Student: The target is a BLUF domain-containing protein from Hymenobacter.

Target sequence: MHHLIYLSQATRPLSAKALTCLLDQARLANERQHLTGALVYGDRRFIQLLEGEPAVLEQAYARIIRDPRHQHLSRVADYPITTRQFADWPLAFQALSPAQFTHLAGYLAPTKSKQHFPGYGSVASLFVEAMRALVQPPTGFTT

Starting nanobody, numbered sequentially along the chain: QVQLQESGGGLVQPGGSLRLSCAASGTISSLLLSGWYRQAPGKERELVASILGSGAARYAESVEGRFTISRDNVKNTLYLQMNSLKPEDTAMYYCRDEISDSWGQGTQVTVSS

Tutor: Nothing here is measured in a lab: the structures are predicted, and each effect is judged from a model's assessment of the interface.

Student: What does R58M do in the binder's CDR2?

Tutor: Predicted binding is weaker. R58 lies against target Y107 and hydrogen-bonds to the backbone of target G106. Methionine touches both, but its side chain cannot donate that bond. This loss may outweigh the contacts gained by binder S50 with target H103 and binder A56 with target L126. The starting design remains the parent.

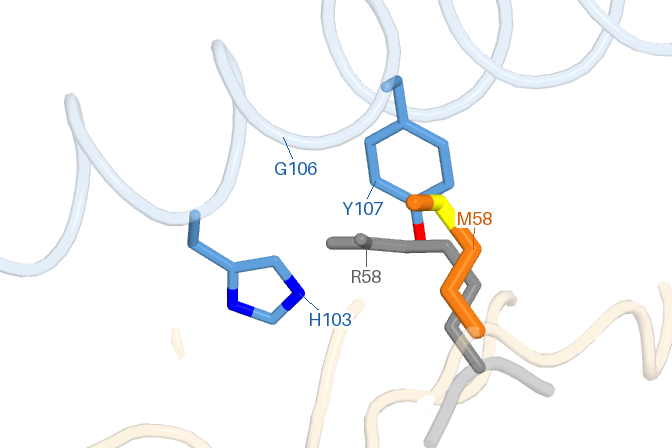
R58M near target H103, G106 and Y107, with the old side chain gray, the new one orange and target residues blue. Here and below, any dashes link polar atoms that lie close in one sampled model; the discussion ignores those that don't recur across predictions.

Student: What about S34A+R58L?

Tutor: The calculation strongly disfavors the pair, and the parent stays. The model cannot place this variant reliably, so its contacts are unknown. Binder S34, in CDR1, has no consistent target contact to lose, while leucine cannot reproduce arginine's bond to target G106. Either substitution could be responsible.

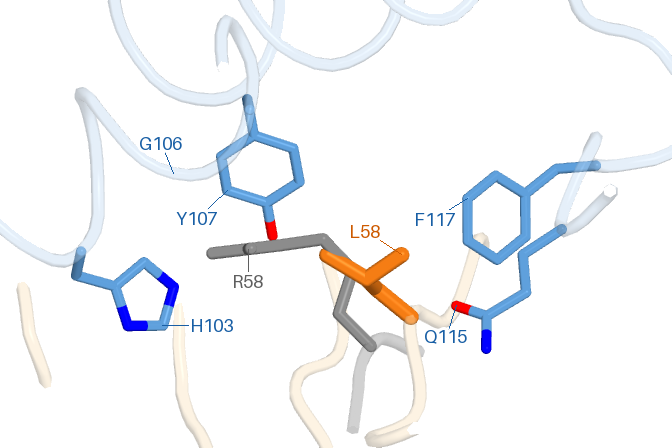
R58L with target H103, G106, Y107, Q115 and F117.

Student: How does S29Y+S50M fare?

Tutor: Predicted binding is much weaker, with no dependable placement, so neither is kept. In the parent, CDR1's S29 has no regular partner, and CDR2's S50 grazes target H103 and Y107. Methionine might crowd those rings, though this trial cannot separate its effect from the tyrosine's.

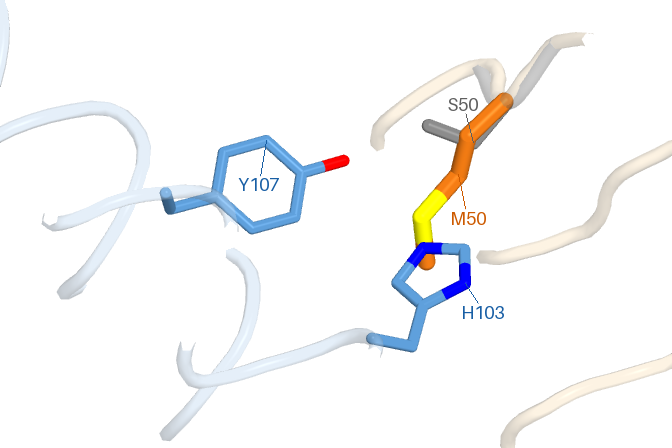
S50M laid onto the parent's pose, beside target H103 and Y107.

Student: And S54N by itself?

Tutor: It is strongly disfavored by the calculation and is dropped. Binder S54, in CDR2, hydrogen-bonds to target E129 through both backbone and side chain. Asparagine is also polar, but its longer amide may not fit where the small hydroxyl meets the carboxylate. There is no trustworthy variant structure to confirm that.

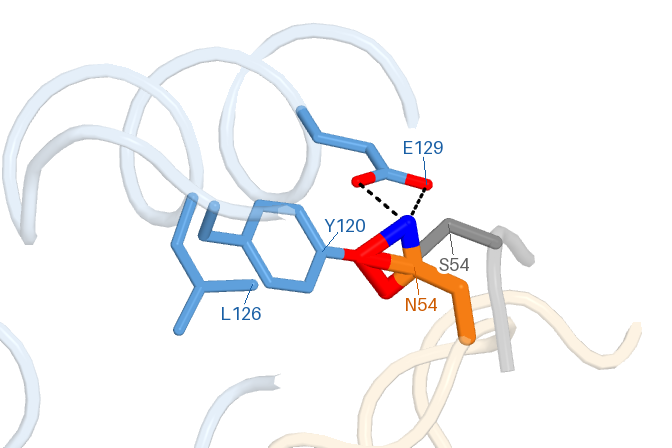
S54N with target Y120, L126 and E129.

Student: What happens with I28T in CDR1?

Tutor: Predicted binding is stronger, and this becomes the parent. Binder I28 rests against target P138 and F141, whereas threonine makes no consistent contact. Meanwhile, I99 in the binder's CDR3 gains contact with target P138. Perhaps the smaller residue lets that target loop settle against CDR3, so giving up a hydrophobic contact need not be costly.

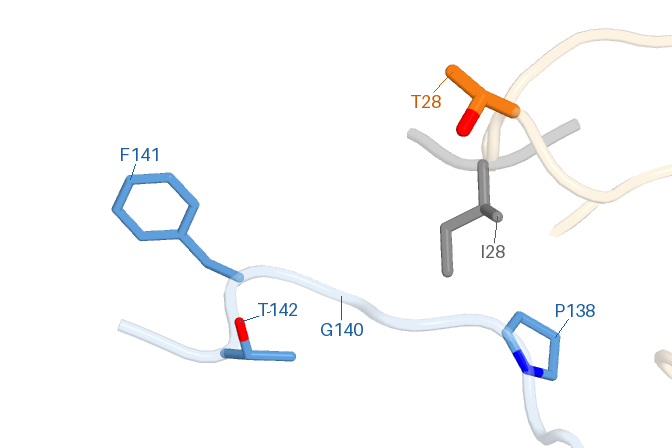
I28T beside target P138, G140, F141 and T142.

Student: On that parent, what does A56G+R58M do?

Tutor: It makes predicted binding much weaker and is not carried forward. Binder A56 brushes target F117, Y120 and L126, while glycine only grazes L126. Here binder R58 hydrogen-bonds to the backbones of target H103 and G106, and methionine retains just the packing against Y107. Binder I99 also loses target P138. These losses may add up.

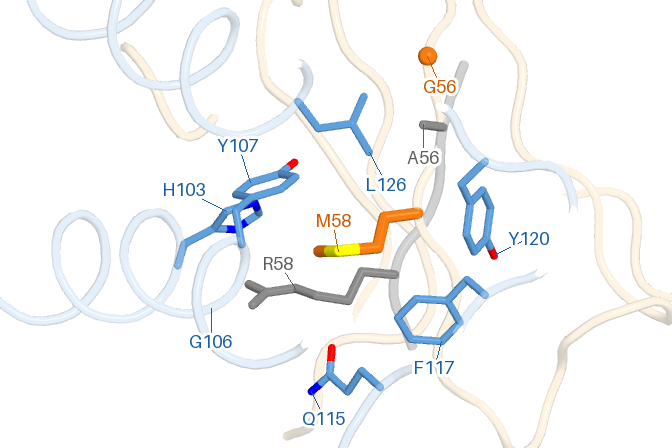
A56G+R58M among target H103, G106, Y107, Q115, F117, Y120 and L126.

Student: How about G53Q+G55N, also in CDR2?

Tutor: The prediction is essentially unchanged, so the parent stays. Binder G53 only skims target E129 in this parent, and G55 has no regular partner. Q53 makes a backbone hydrogen bond to E129, and N55 meets target F117. The added contacts bring no evident benefit, for reasons the structure leaves unclear.

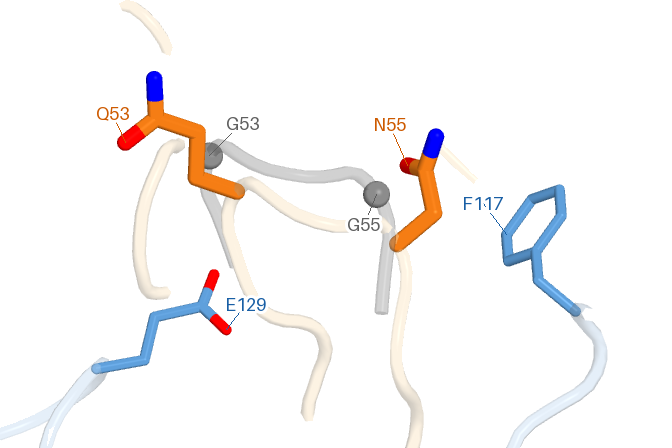
G53Q+G55N with target F117 and E129.

Student: What does R58M do alone, now that the binder has T28?

Tutor: The calculation again disfavors it, and arginine stays. Methionine keeps contact with target Y107 but gives up the packing against G106 and the bonds to the H103 and G106 backbones. That suggests arginine's ability to donate hydrogen bonds to backbone carbonyls is useful in both parents.

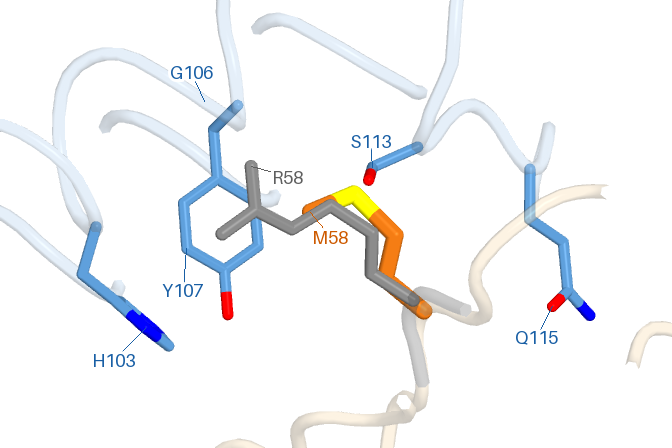
R58M with target H103, G106, Y107, S113 and Q115.

Student: And A56G alone?

Tutor: Predicted binding is about the same, and the parent is retained. Removing the methyl group loses faint contacts with target F117 and Y120 and leaves a light touch on L126, so those lost contacts seem dispensable. The large drop with A56G+R58M may therefore reflect the substitutions acting together.

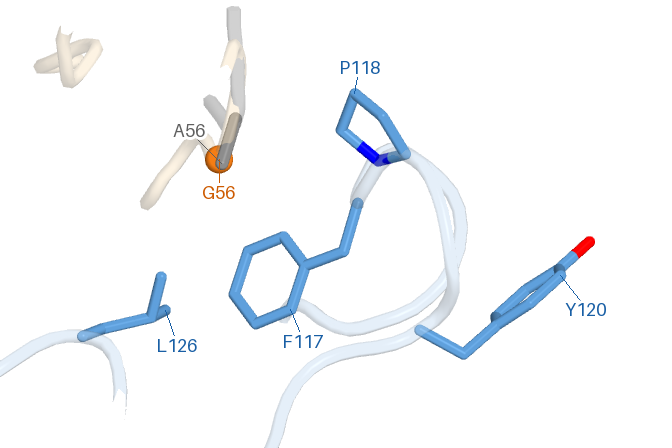
A56G near target F117, P118, Y120 and L126.

Student: What comes of S54W+R58Q?

Tutor: Much weaker predicted binding, so both are discarded. The variant has no reliable docking position. Tryptophan replaces the hydroxyl that bonds to target E129 with a bulky ring beside Y120, and glutamine may be too short for arginine's bonds to the target backbone. Together with S54N, this hints that binder position 54 has little room, although the pair does not isolate it.

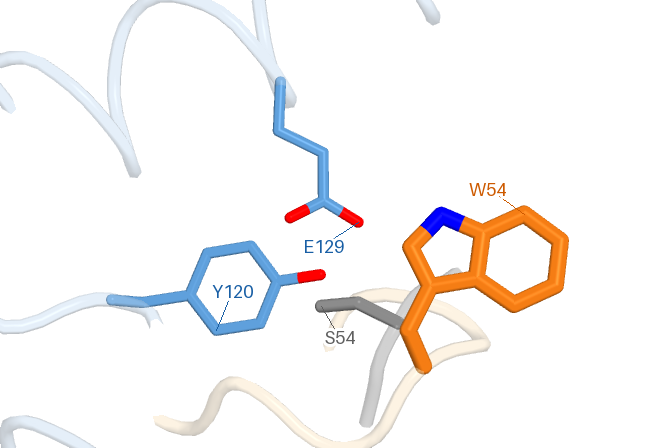
S54W laid onto the parent's pose, near target Y120 and E129.

Student: What is the outcome for A57S+R58W?

Tutor: It is disfavored by the calculation, leaving the parent in place. Binder position 57 trades a glancing contact with target Q115 for equally faint ones with F117 and L126. Tryptophan lies against target Y107, K112 and L126, but arginine's hydrogen bonds disappear, and binder L52 loses contact with Y107. The broad ring apparently does not repay those losses.

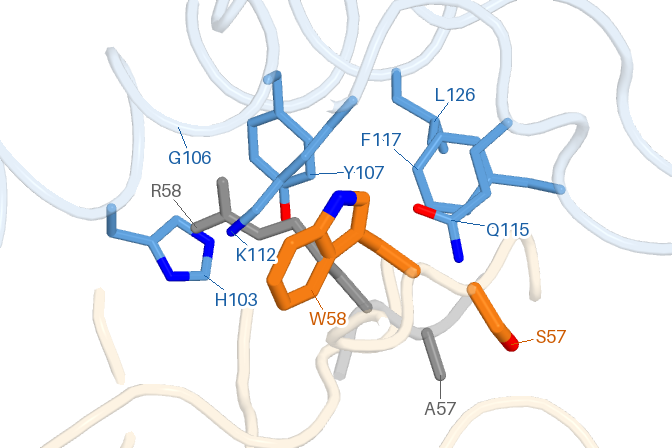
A57S+R58W with target H103, G106, Y107, K112, Q115, F117 and L126.

Student: How does L33F+R58M+R96S turn out?

Tutor: The calculation favors it, and all three enter the parent. In CDR1, F33 keeps leucine's contacts with target H103, A130 and L134 and adds Y107, which L33 misses in the preceding parent. An aromatic ring may fill this largely hydrophobic helical surface better. In CDR3, serine drops R96's marginal contacts with target S97, A99 and Q100. M58 touches target G106 and Y107 without arginine's hydrogen bonds.

Binder S50 also gains a hydrogen bond and packing with target H103, and binder A56 settles against target L126, but those changes appear in the first trial too. Since R58M alone is disfavored, L33F, R96S or the combination probably supplies the gain.

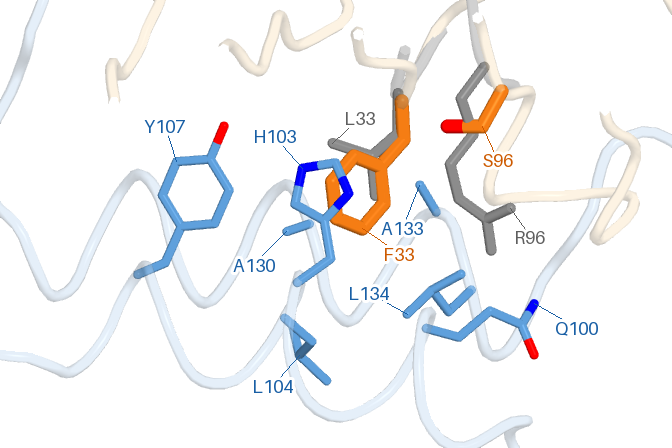
L33F+R96S with target Q100, H103, L104, Y107, A130, A133 and L134.

Student: What about L52V+A56T+D101L?

Tutor: Predicted binding is far weaker, with no credible arrangement of the complex, and none is adopted. Binder L52 spans target Y107, L126, E129 and A130, a reach valine may lack. Threonine adds a branch where A56 meets target L126. In CDR3, D101 rests against target Q100 and hydrogen-bonds to S97, a bond leucine's side chain cannot make. Any of these could contribute.

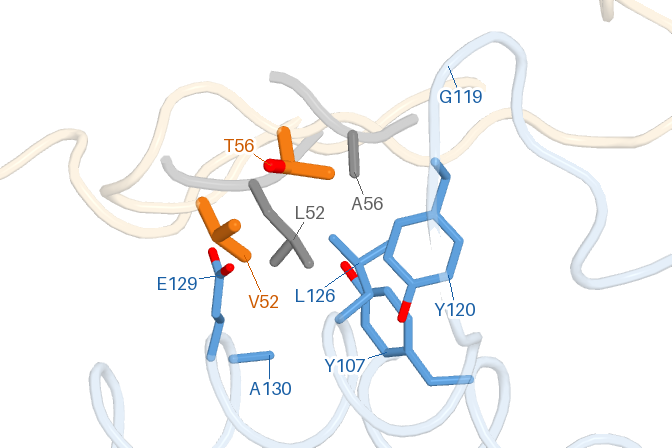
L52V+A56T near target Y107, G119, Y120, L126, E129 and A130.

Student: And T28D+S50Y+S54D?

Tutor: This trial is heavily disfavored by the calculation, so the parent stands. The variant's placement is too uncertain to read. Binder T28 only grazes target G140, but S50 now nestles against target H103 and Y107 and hydrogen-bonds to both, so tyrosine could clash there. Aspartate at binder position 54 would put a negative charge beside target E129. Neither explanation is tested separately.

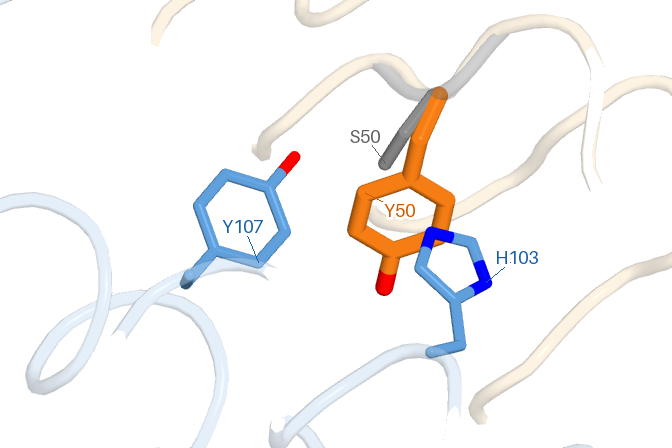
S50Y laid onto the parent's pose, beside target H103 and Y107.

Student: What does S30R do in CDR1?

Tutor: It leaves predicted binding about level and is not kept. Serine has no regular partner, while arginine reaches target F141, and binder L32 picks up target P138. Elsewhere, binder E64 loses its hydrogen bond and packing with target H116. The gains and losses may cancel.

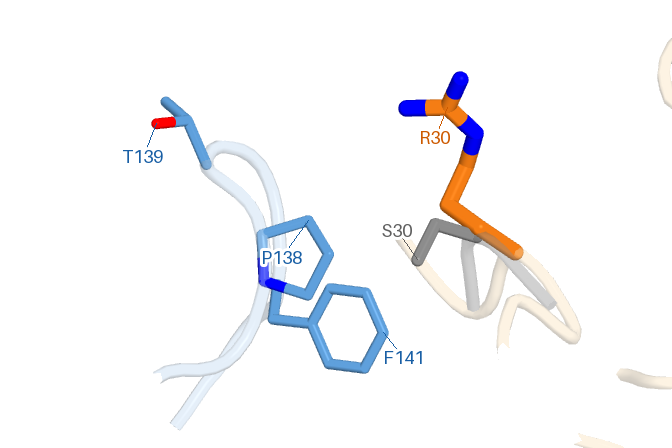
S30R with target P138, T139 and F141.

Student: How does A56G+A57T fare?

Tutor: Predicted binding is stronger, and both are carried forward. Glycine exchanges alanine's packing against target L126 for light contact with Y107 and L126. T57 brushes target Y107, K114 and L126, where A57 skims F117. Binder E64 loses its contacts with target S113 and H116. These changes do not readily explain the gain. CDR2 may adjust its shape, and A56G's neutral result in an earlier parent is not enough to credit A57T alone.

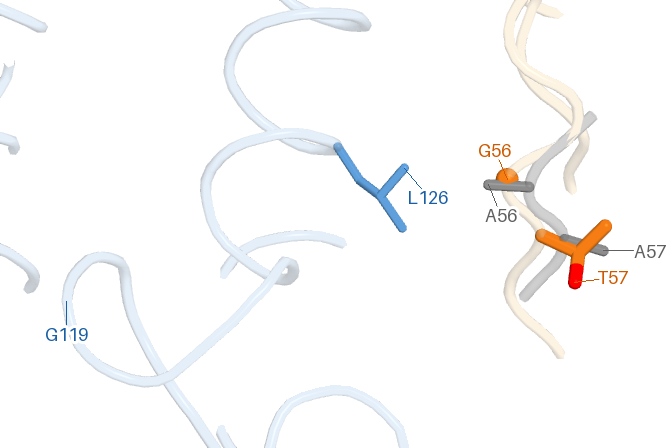
A56G+A57T beside target G119 and L126.

Student: Which design is best overall?

Tutor: The one carrying I28T+L33F+A56G+A57T+R58M+R96S. Its predicted binding is much stronger than the starting design's, and its interface is modelled with confidence.

Final sequence: QVQLQESGGGLVQPGGSLRLSCAASGTTSSLLFSGWYRQAPGKERELVASILGSGGTMYAESVEGRFTISRDNVKNTLYLQMNSLKPEDTAMYYCSDEISDSWGQGTQVTVSS

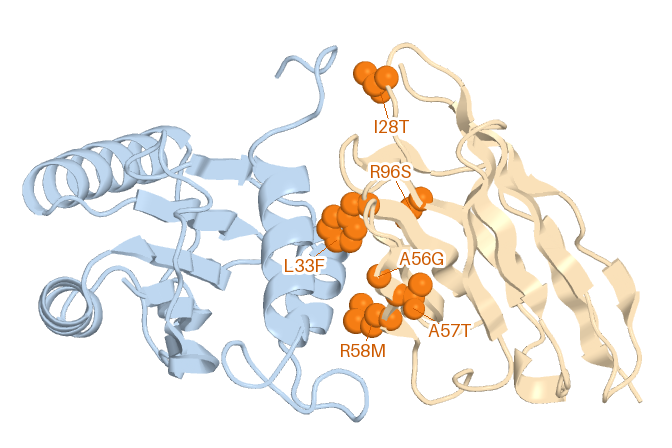
The whole final complex, with the target pale blue, the binder pale orange and side chains that differ from the start as orange spheres.

Student: What does this target want from a binder?

Tutor: The predictions favor hydrophobic side chains against its helices. Binder F33 covers target H103, Y107, A130, A133 and L134, with binder L52 sharing that surface and I99 extending to target P137, P138 and F141.

They also favor well-placed polar groups. Binder Y37, S50 and E98 hydrogen-bond to target H103, binder G53 and S54 to target E129, and binder D101 to target S97. Y37, E98 and I99 are never substituted, so their roles rest on modelled contacts alone.

Small serines appear to suit binder positions 50 and 54: every variant replacing either is strongly disfavored, though only S54N is isolated. Avoid bulk there, and be wary of negative charge near target E129, of shortening binder L52 and of making position 101 hydrophobic. At binder position 58, arginine is favored over methionine as a lone choice, while methionine is accommodated alongside F33 and S96. At the binder's edges, the predictions favor T28, and G56 together with T57, even though they make little direct contact.